# A nanobody against a KEOPS Pcc1-like subunit

The target was the KEOPS complex Pcc1-like subunit from unclassified Candidatus Nanohaloarchaea.

Target sequence: MKSEVKIETRQPESLKQILDQSLETSGPVKHRLTQNKESVTVNTETETLGQLRGCTDTVFRLATLSKKILER

Starting nanobody, numbered sequentially along the chain: EVQLLESGGGEVQPGGSLRLSCAASGFLFSEAFMSWYRQAPGKQREWVSVILPSGSTVYAESVKGRFTISRDNAKNTLYLQMSSLRAEDTAVYYCVRFTPDENGYPGSVYDYWGQGTLVTVKP

Backbone model:
């Protein structure tokens, strides 16, 4: 099961670092972060749809926090 | 009530070092995202560093390799060790707590600020 979340930011290097340090990869759950010029894309892969929903919600929560830290 | 009190600022020559402290109370310190910001005269506030509950640290590019953020959970104290200081590091430095989970996290992130401590790096 896969999701892709693109997070627009003026500080993609710092955002990727915070998310890399905040997101866990364990067993069937994998996160891959791709940095672009004005964004970070998070690709999440899980075994079940329920896992995908929970992991993708965590991505939204951490992205919201991270953007507030960087853009405050 | 959340309280953050910075100390350790002062005057220093270029290339010098300072250690900033932030005494914290009123929240569960070990579970907080804690960060340092700075504001130079006439400039916008600039994020400096963050330390995560896990102990992981992230730095602004302008301070990487020169500044180290740390925390002592037993003393409820956040630190910023600054070295190789430059004139552009002159600013008021603020200790900031972020909370992602207060009252249902999904729509609110709150930030709590200290009063600041002045660091002056002489030209």
């Amino acid at each position: 099961m896969k999701s892709e979340v693109k997070i627009e930011t003026r500080q993609p290097e710092s955002l990727k670092q915070i998310l890399d340090q905040s997101l866990e990869t364990s067993g069937p759950v994998k996160h891959r972060l791709t940095q672009n010029k004005e964004s970070v894309t998070v690709n999440t892969e899980t075994e079940t749809l329920g896992q995908l929903r929970g992991c993708t919600d965590t991505v939204f929560r951490l992205a919201t926090l991270s953007k507030k830290i960087l853009e405050r | 009530e959340v309280q953050l009190l910075e100390s350790g600022g002062g005057e220093v020559q270029p290339g010098g070092s300072l250690r900033l402290s932030c005494a914290a109370s009123g929240f569960l310190f070990s579970e907080a995202f804690m960060s340092w910001y700075r504001q130079a005269p006439g400039k916008q506030r600039e994020w400096v560093s963050v330390i995560l509950p896990s102990g992981s640290t992230v730095y602004a590019e302008s301070v990487k390799g020169r500044f180290t953020i740390s925390r002592d959970n037993a003393k409820n104290t956040l630190y910023l060790q600054m070295s190789s200081l430059r004139a552009e590091d002159t600013a008021v430095y603020y200790c900031v707590r972020f909370t992602p989970d207060e009252n249902g996290y999904p729509g609110s992130v709150y930030d709590y600020w200290g009063q600041g401590t002045l660091v002056t790096v002489k030209p």

All structures and changes in binding described here came from computation, and none was measured.

## CDR2 and its neighbors

The first variant was V58S+Y105D. The nanobody's V58, in CDR2, rested against the target's Q17 and I18, while Y105 in CDR3 had no lasting contact. The pair was predicted to weaken binding and was dropped. No reliable model of the complex emerged, though serine may have been too small and polar to cover I18.

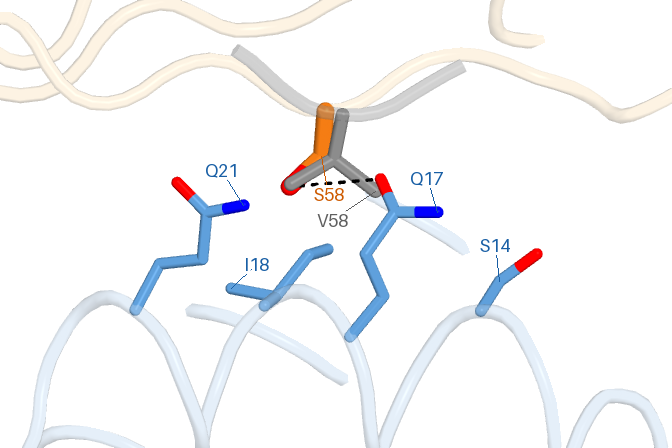
V58S beside target S14, Q17, I18 and Q21, with the old side chain gray, the new one orange and target residues blue. In every panel, a dashed line is a polar contact in that particular model; the text goes by what most predictions agree on, which may be fewer bonds.

V58Q+D111W changed the same valine along with D111 in CDR3, which formed salt bridges with the target's K68 and R72. Predicted binding fell sharply, and the nanobody could not be placed with confidence. Losing an acid beside two basic residues was a plausible cause, but the polar glutamine could also have contributed.

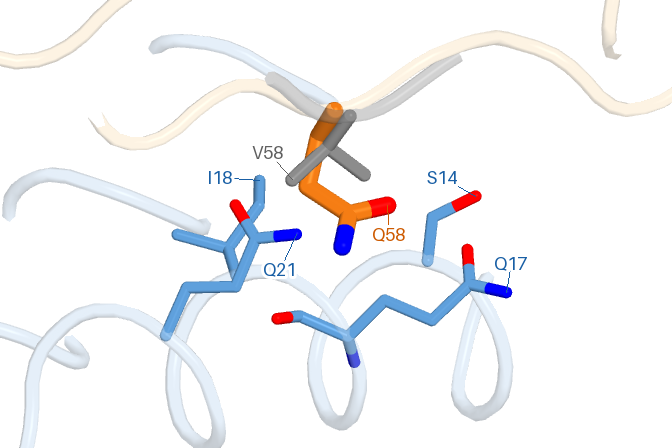
V58Q with target S14, Q17, I18 and Q21.

F33V+V58I paired another swap of that valine with one in CDR1, where F33 lay against the target's L65 and I69. This variant was predicted to be neutral, so the starting design stayed. V33 only grazed its partners, while I58 kept the target's Q17 and I18 and also reached Q21. A small loss and a small gain may have cancelled.

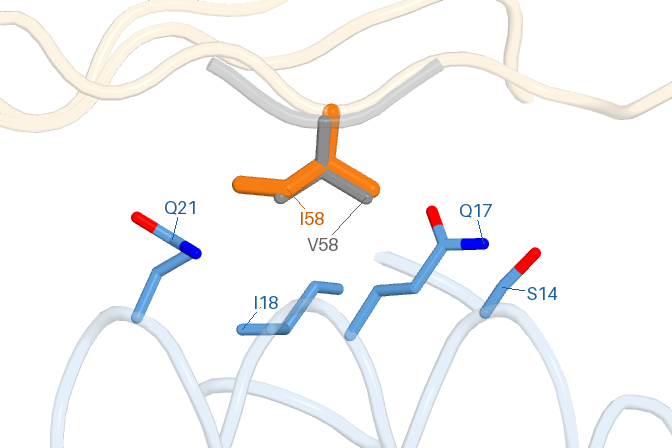
V58I with target S14, Q17, I18 and Q21.

In F33M+V109E, the same phenylalanine changed together with V109 in CDR3, which touched the target's T64, L65 and K68 and hydrogen-bonded to K68 through its backbone. The combination was predicted to be deleterious. There was no trustworthy structure to inspect, but a charge beside the target's L65 could have been costly, as could losing the aromatic ring.

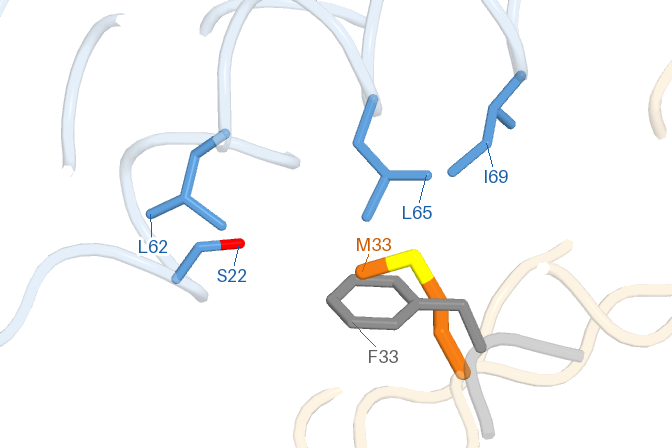
F33M with target S22, L62, L65 and I69.

L52K replaced a CDR2 leucine that sat against the target's Q21 and S22. On its own, it was predicted to be very harmful. The binding mode became uncertain. Although both partners were polar, the leucine probably supplied a close nonpolar fit that a flexible, charged lysine could not.

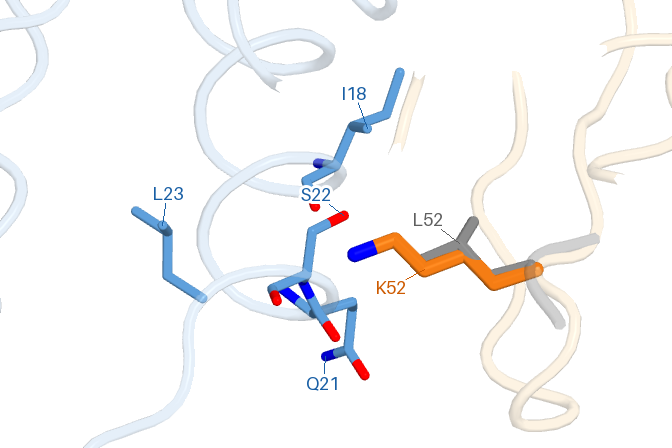
L52K laid onto the earlier design's pose, with target I18, Q21, S22 and L23.

## The basic patch and the hydrophobic center

S56A+D111E altered two polar contacts: S56 in CDR2 hydrogen-bonded to the target's Q21, and D111 paired with its K68 and R72. The variant was predicted to strengthen binding and became the best design so far, with both swaps carried forward. A56 still touched Q21 without the hydrogen bond, E111 kept both salt bridges, and the nanobody's V109 lost its backbone bond to K68. The longer acid may have reached its partners more comfortably, but the contacts did not clearly explain the gain or assign it to either swap.

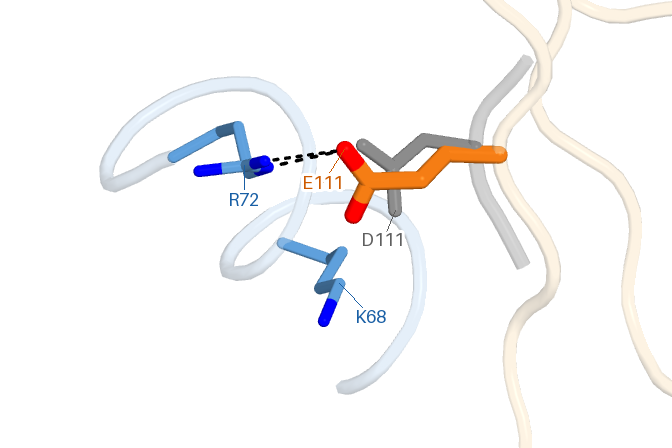
D111E with target K68 and R72.

V109I+E111Y enlarged the valine lying on the target's T64, L65 and K68, and replaced the glutamate bridging to K68 and R72. It was predicted to weaken binding greatly and gave no dependable complex. As with the earlier tryptophan, an aromatic residue had displaced the acid, which suggested that the charge mattered, although neither swap was made alone.

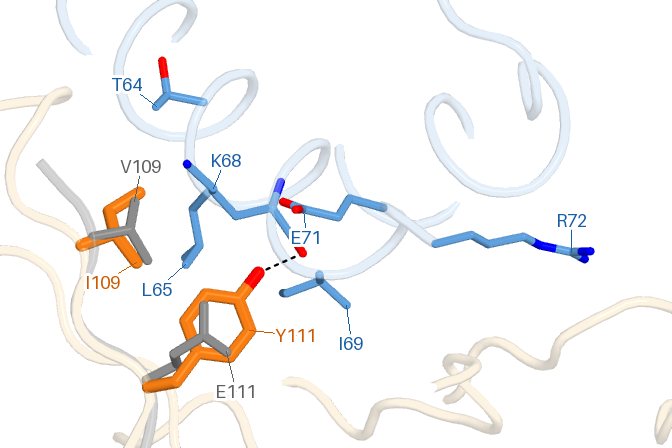
V109I+E111Y with target T64, L65, K68, I69, E71 and R72.

V50W changed a CDR2 valine nestled against the target's I18 and I69. The swap was predicted to be strongly deleterious. No convincing placement was found, most likely because a space suited to valine could not take an indole ring without pushing the surfaces apart.

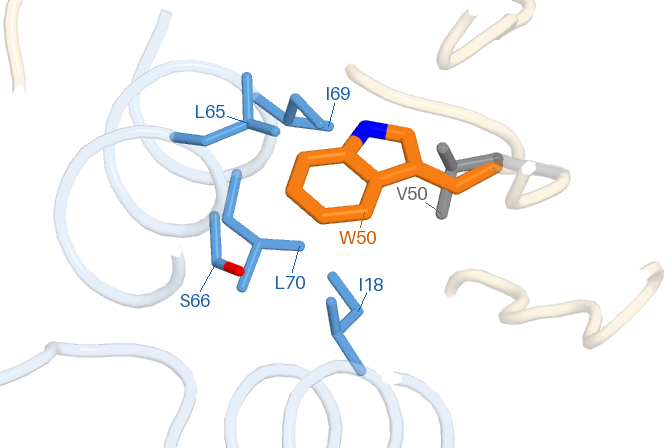
V50W laid onto the earlier design's pose, with target I18, L65, S66, I69 and L70.

## Around the target's L65 and I69

P100Y replaced a CDR3 proline that only brushed the target's L65. It was predicted to be harmless but no improvement, and was not kept. The tyrosine lay against the target's R61 and L65 and hydrogen-bonded to the R61 backbone. Those contacts perhaps only repaid the loss of proline's rigidity.

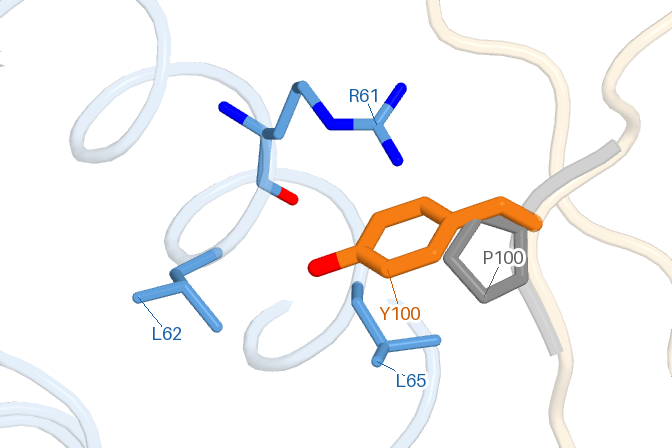
P100Y with target R61, L62 and L65.

F33S exchanged the CDR1 ring covering the target's L65 and I69 for a small hydroxyl group. Binding was predicted to weaken, and the complex could not be modelled reliably. Serine presumably left that hydrophobic surface poorly covered, whereas the valine tolerated earlier alongside V58I had at least been nonpolar.

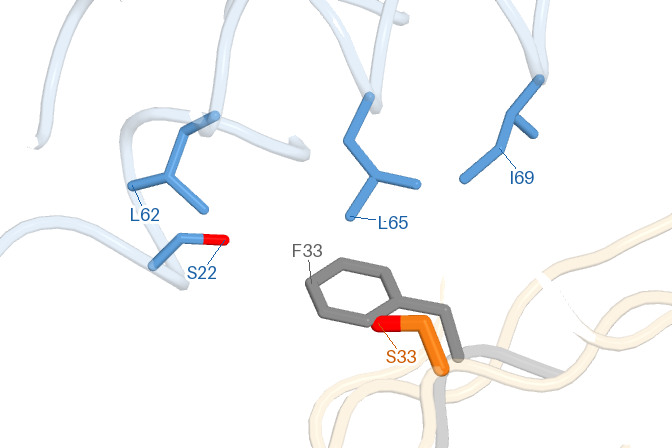
F33S with target S22, L62, L65 and I69.

F33M+T99I put methionine in place of that ring and changed T99, a CDR3 residue with no persistent target contact. Together they were predicted to be harmful. M33 still touched the target's L65 and I69, and I99 found no steady partner, but the nanobody's E111 lost its salt bridge to K68. Either swap might have shifted how CDR3 sat.

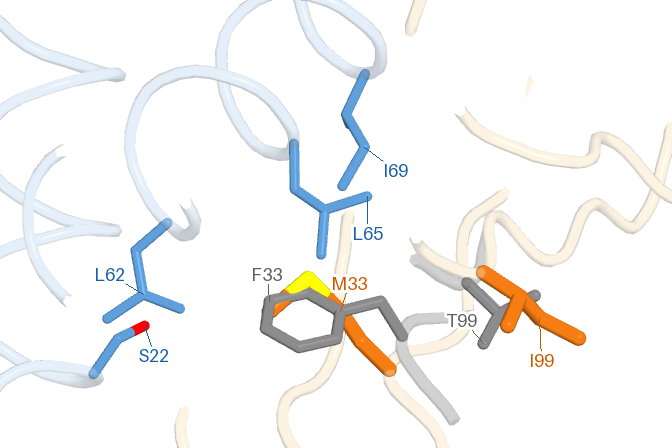
F33M+T99I with target S22, L62, L65 and I69.

## The base of CDR3, with swaps in CDR1 and CDR2

F98I+E111D changed F98, which leaned on the target's K68 and I69, and returned the acid bridging K68 and R72 to aspartate. The prediction was weaker binding. I98 reached only I69, and D111 paired only with R72. Both shorter side chains had let go of the target's K68, a likely source of the loss.

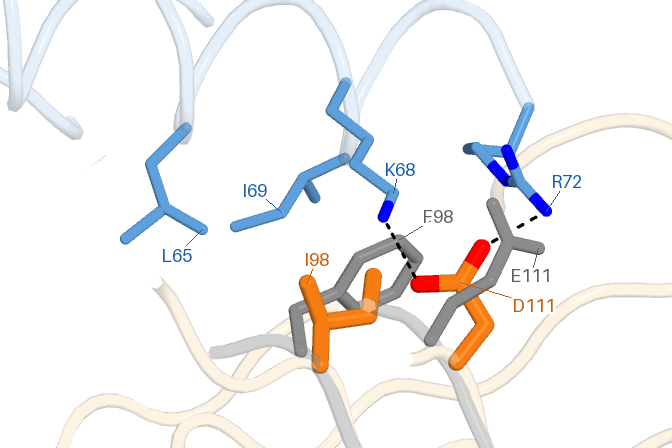
F98I+E111D with target L65, K68, I69 and R72.

V58L+E111D combined the same shortening of the acid with a swap at V58, which by then touched the target's S14, Q17 and I18. This was predicted to be severely deleterious, leaving no credible structure. Because aspartate had been compatible with a defined interface before, the leucine may have added to the damage, perhaps by lacking the beta branch of valine and isoleucine.

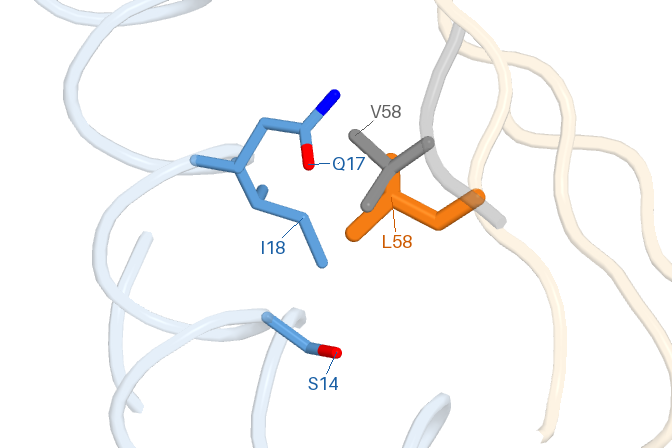
V58L with target S14, Q17 and I18.

F29V+F98M replaced two phenylalanines: F29 in CDR1, which had no stable target contact, and F98, on the target's K68 and I69. Predicted to be beneficial, it became the best design so far, and both swaps were kept. M98 held those partners and added R72. Further along CDR3, P100 settled onto the target's L65 and E102 formed a salt bridge with its R61. Flexible methionine may have fitted where branched isoleucine had not, though an indirect effect of V29 could not be excluded.

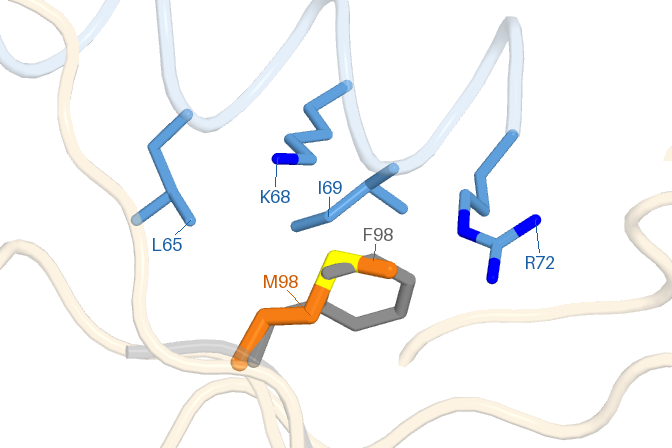
F98M with target L65, K68, I69 and R72.

## CDR3 beside the target's R61

P100Y was then made in this new background, where the proline rested on the target's L65. The swap was predicted to be helpful and joined the best design so far. Y100 lay across the target's R61, L62 and L65. The backbones of nanobody D101 and G104 gained hydrogen bonds to R61, while the E102 salt bridge disappeared, and V109 gained contact with the target's T64. Since the same swap had been neutral before, F29V+F98M had probably let the loop seat the ring differently.

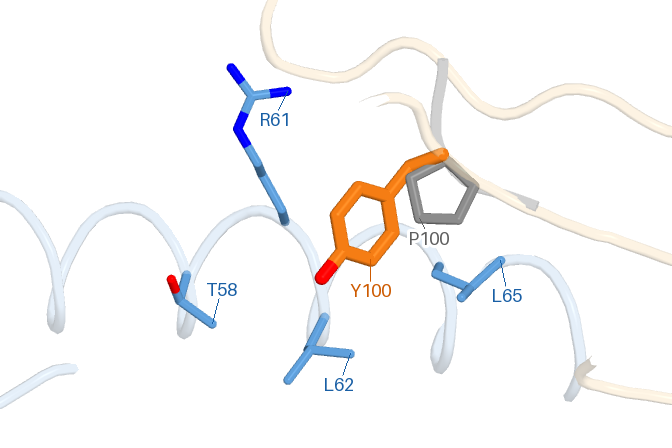
P100Y with target T58, R61, L62 and L65.

Y100H swapped the tyrosine spanning the target's R61, L62 and L65 for a smaller, more polar ring. It was predicted to weaken binding, so tyrosine stayed. H100 touched R61 and L65 and hydrogen-bonded to the R61 backbone, but missed L62. The nanobody also lost the D101 bond to R61 and the V109 contact with T64, although V58 regained the target's I18. Broad coverage by the ring seemed to count for more than a hydrogen bond from this position.

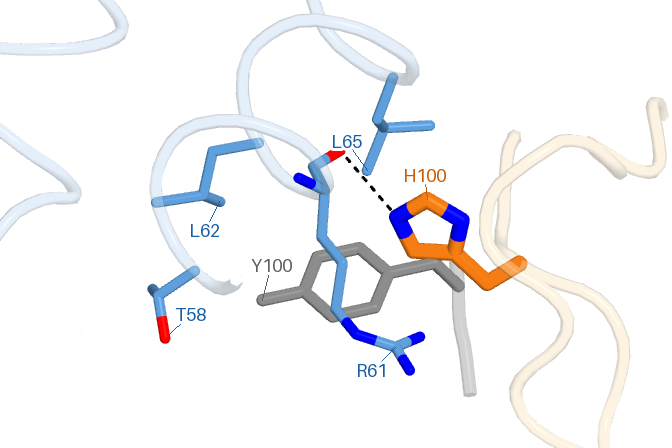
Y100H with target T58, R61, L62 and L65.

## The whole interface

The best design overall carried F29V+S56A+F98M+P100Y+D111E. It was predicted to bind far better than the starting nanobody, with a confidently modelled interface.

Final sequence: EVQLLESGGGEVQPGGSLRLSCAASGFLVSEAFMSWYRQAPGKQREWVSVILPSGATVYAESVKGRFTISRDNAKNTLYLQMSSLRAEDTAVYYCVRMTYDENGYPGSVYEYWGQGTLVTVKP

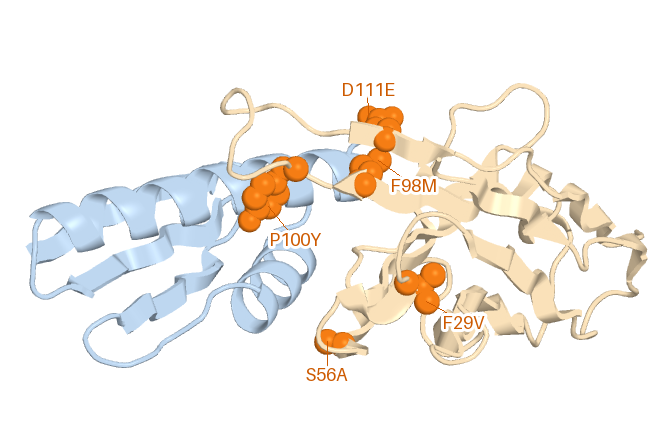
The final complex, with the target pale blue, the nanobody pale orange and side chains that differ from the start as orange spheres.

The predictions favored a binder that covered the target's I18, L65 and I69 with well-fitted nonpolar side chains. On the nanobody, that meant phenylalanine at 33, compact valine at 50, leucine at 52 and valine at 58, with V33 and I58 tolerated as a pair. Framework Y37 and W47 also met the target's I69 but were never varied. Position 56 did not appear to need its hydrogen bond.

In CDR3, they favored methionine at 98 (introduced with V29), tyrosine at 100 once that pair was present, and valine retained at 109. Position 111 did best as a glutamate (introduced with A56) reaching both K68 and R72 of the target.

Single swaps argued against serine at 33, great bulk at 50, lysine at 52 and histidine at 100. Paired swaps warned, less certainly, against methionine at 33, polar residues or leucine at 58, isoleucine at 98, an acid at 109 and an aromatic residue in place of the acid at 111.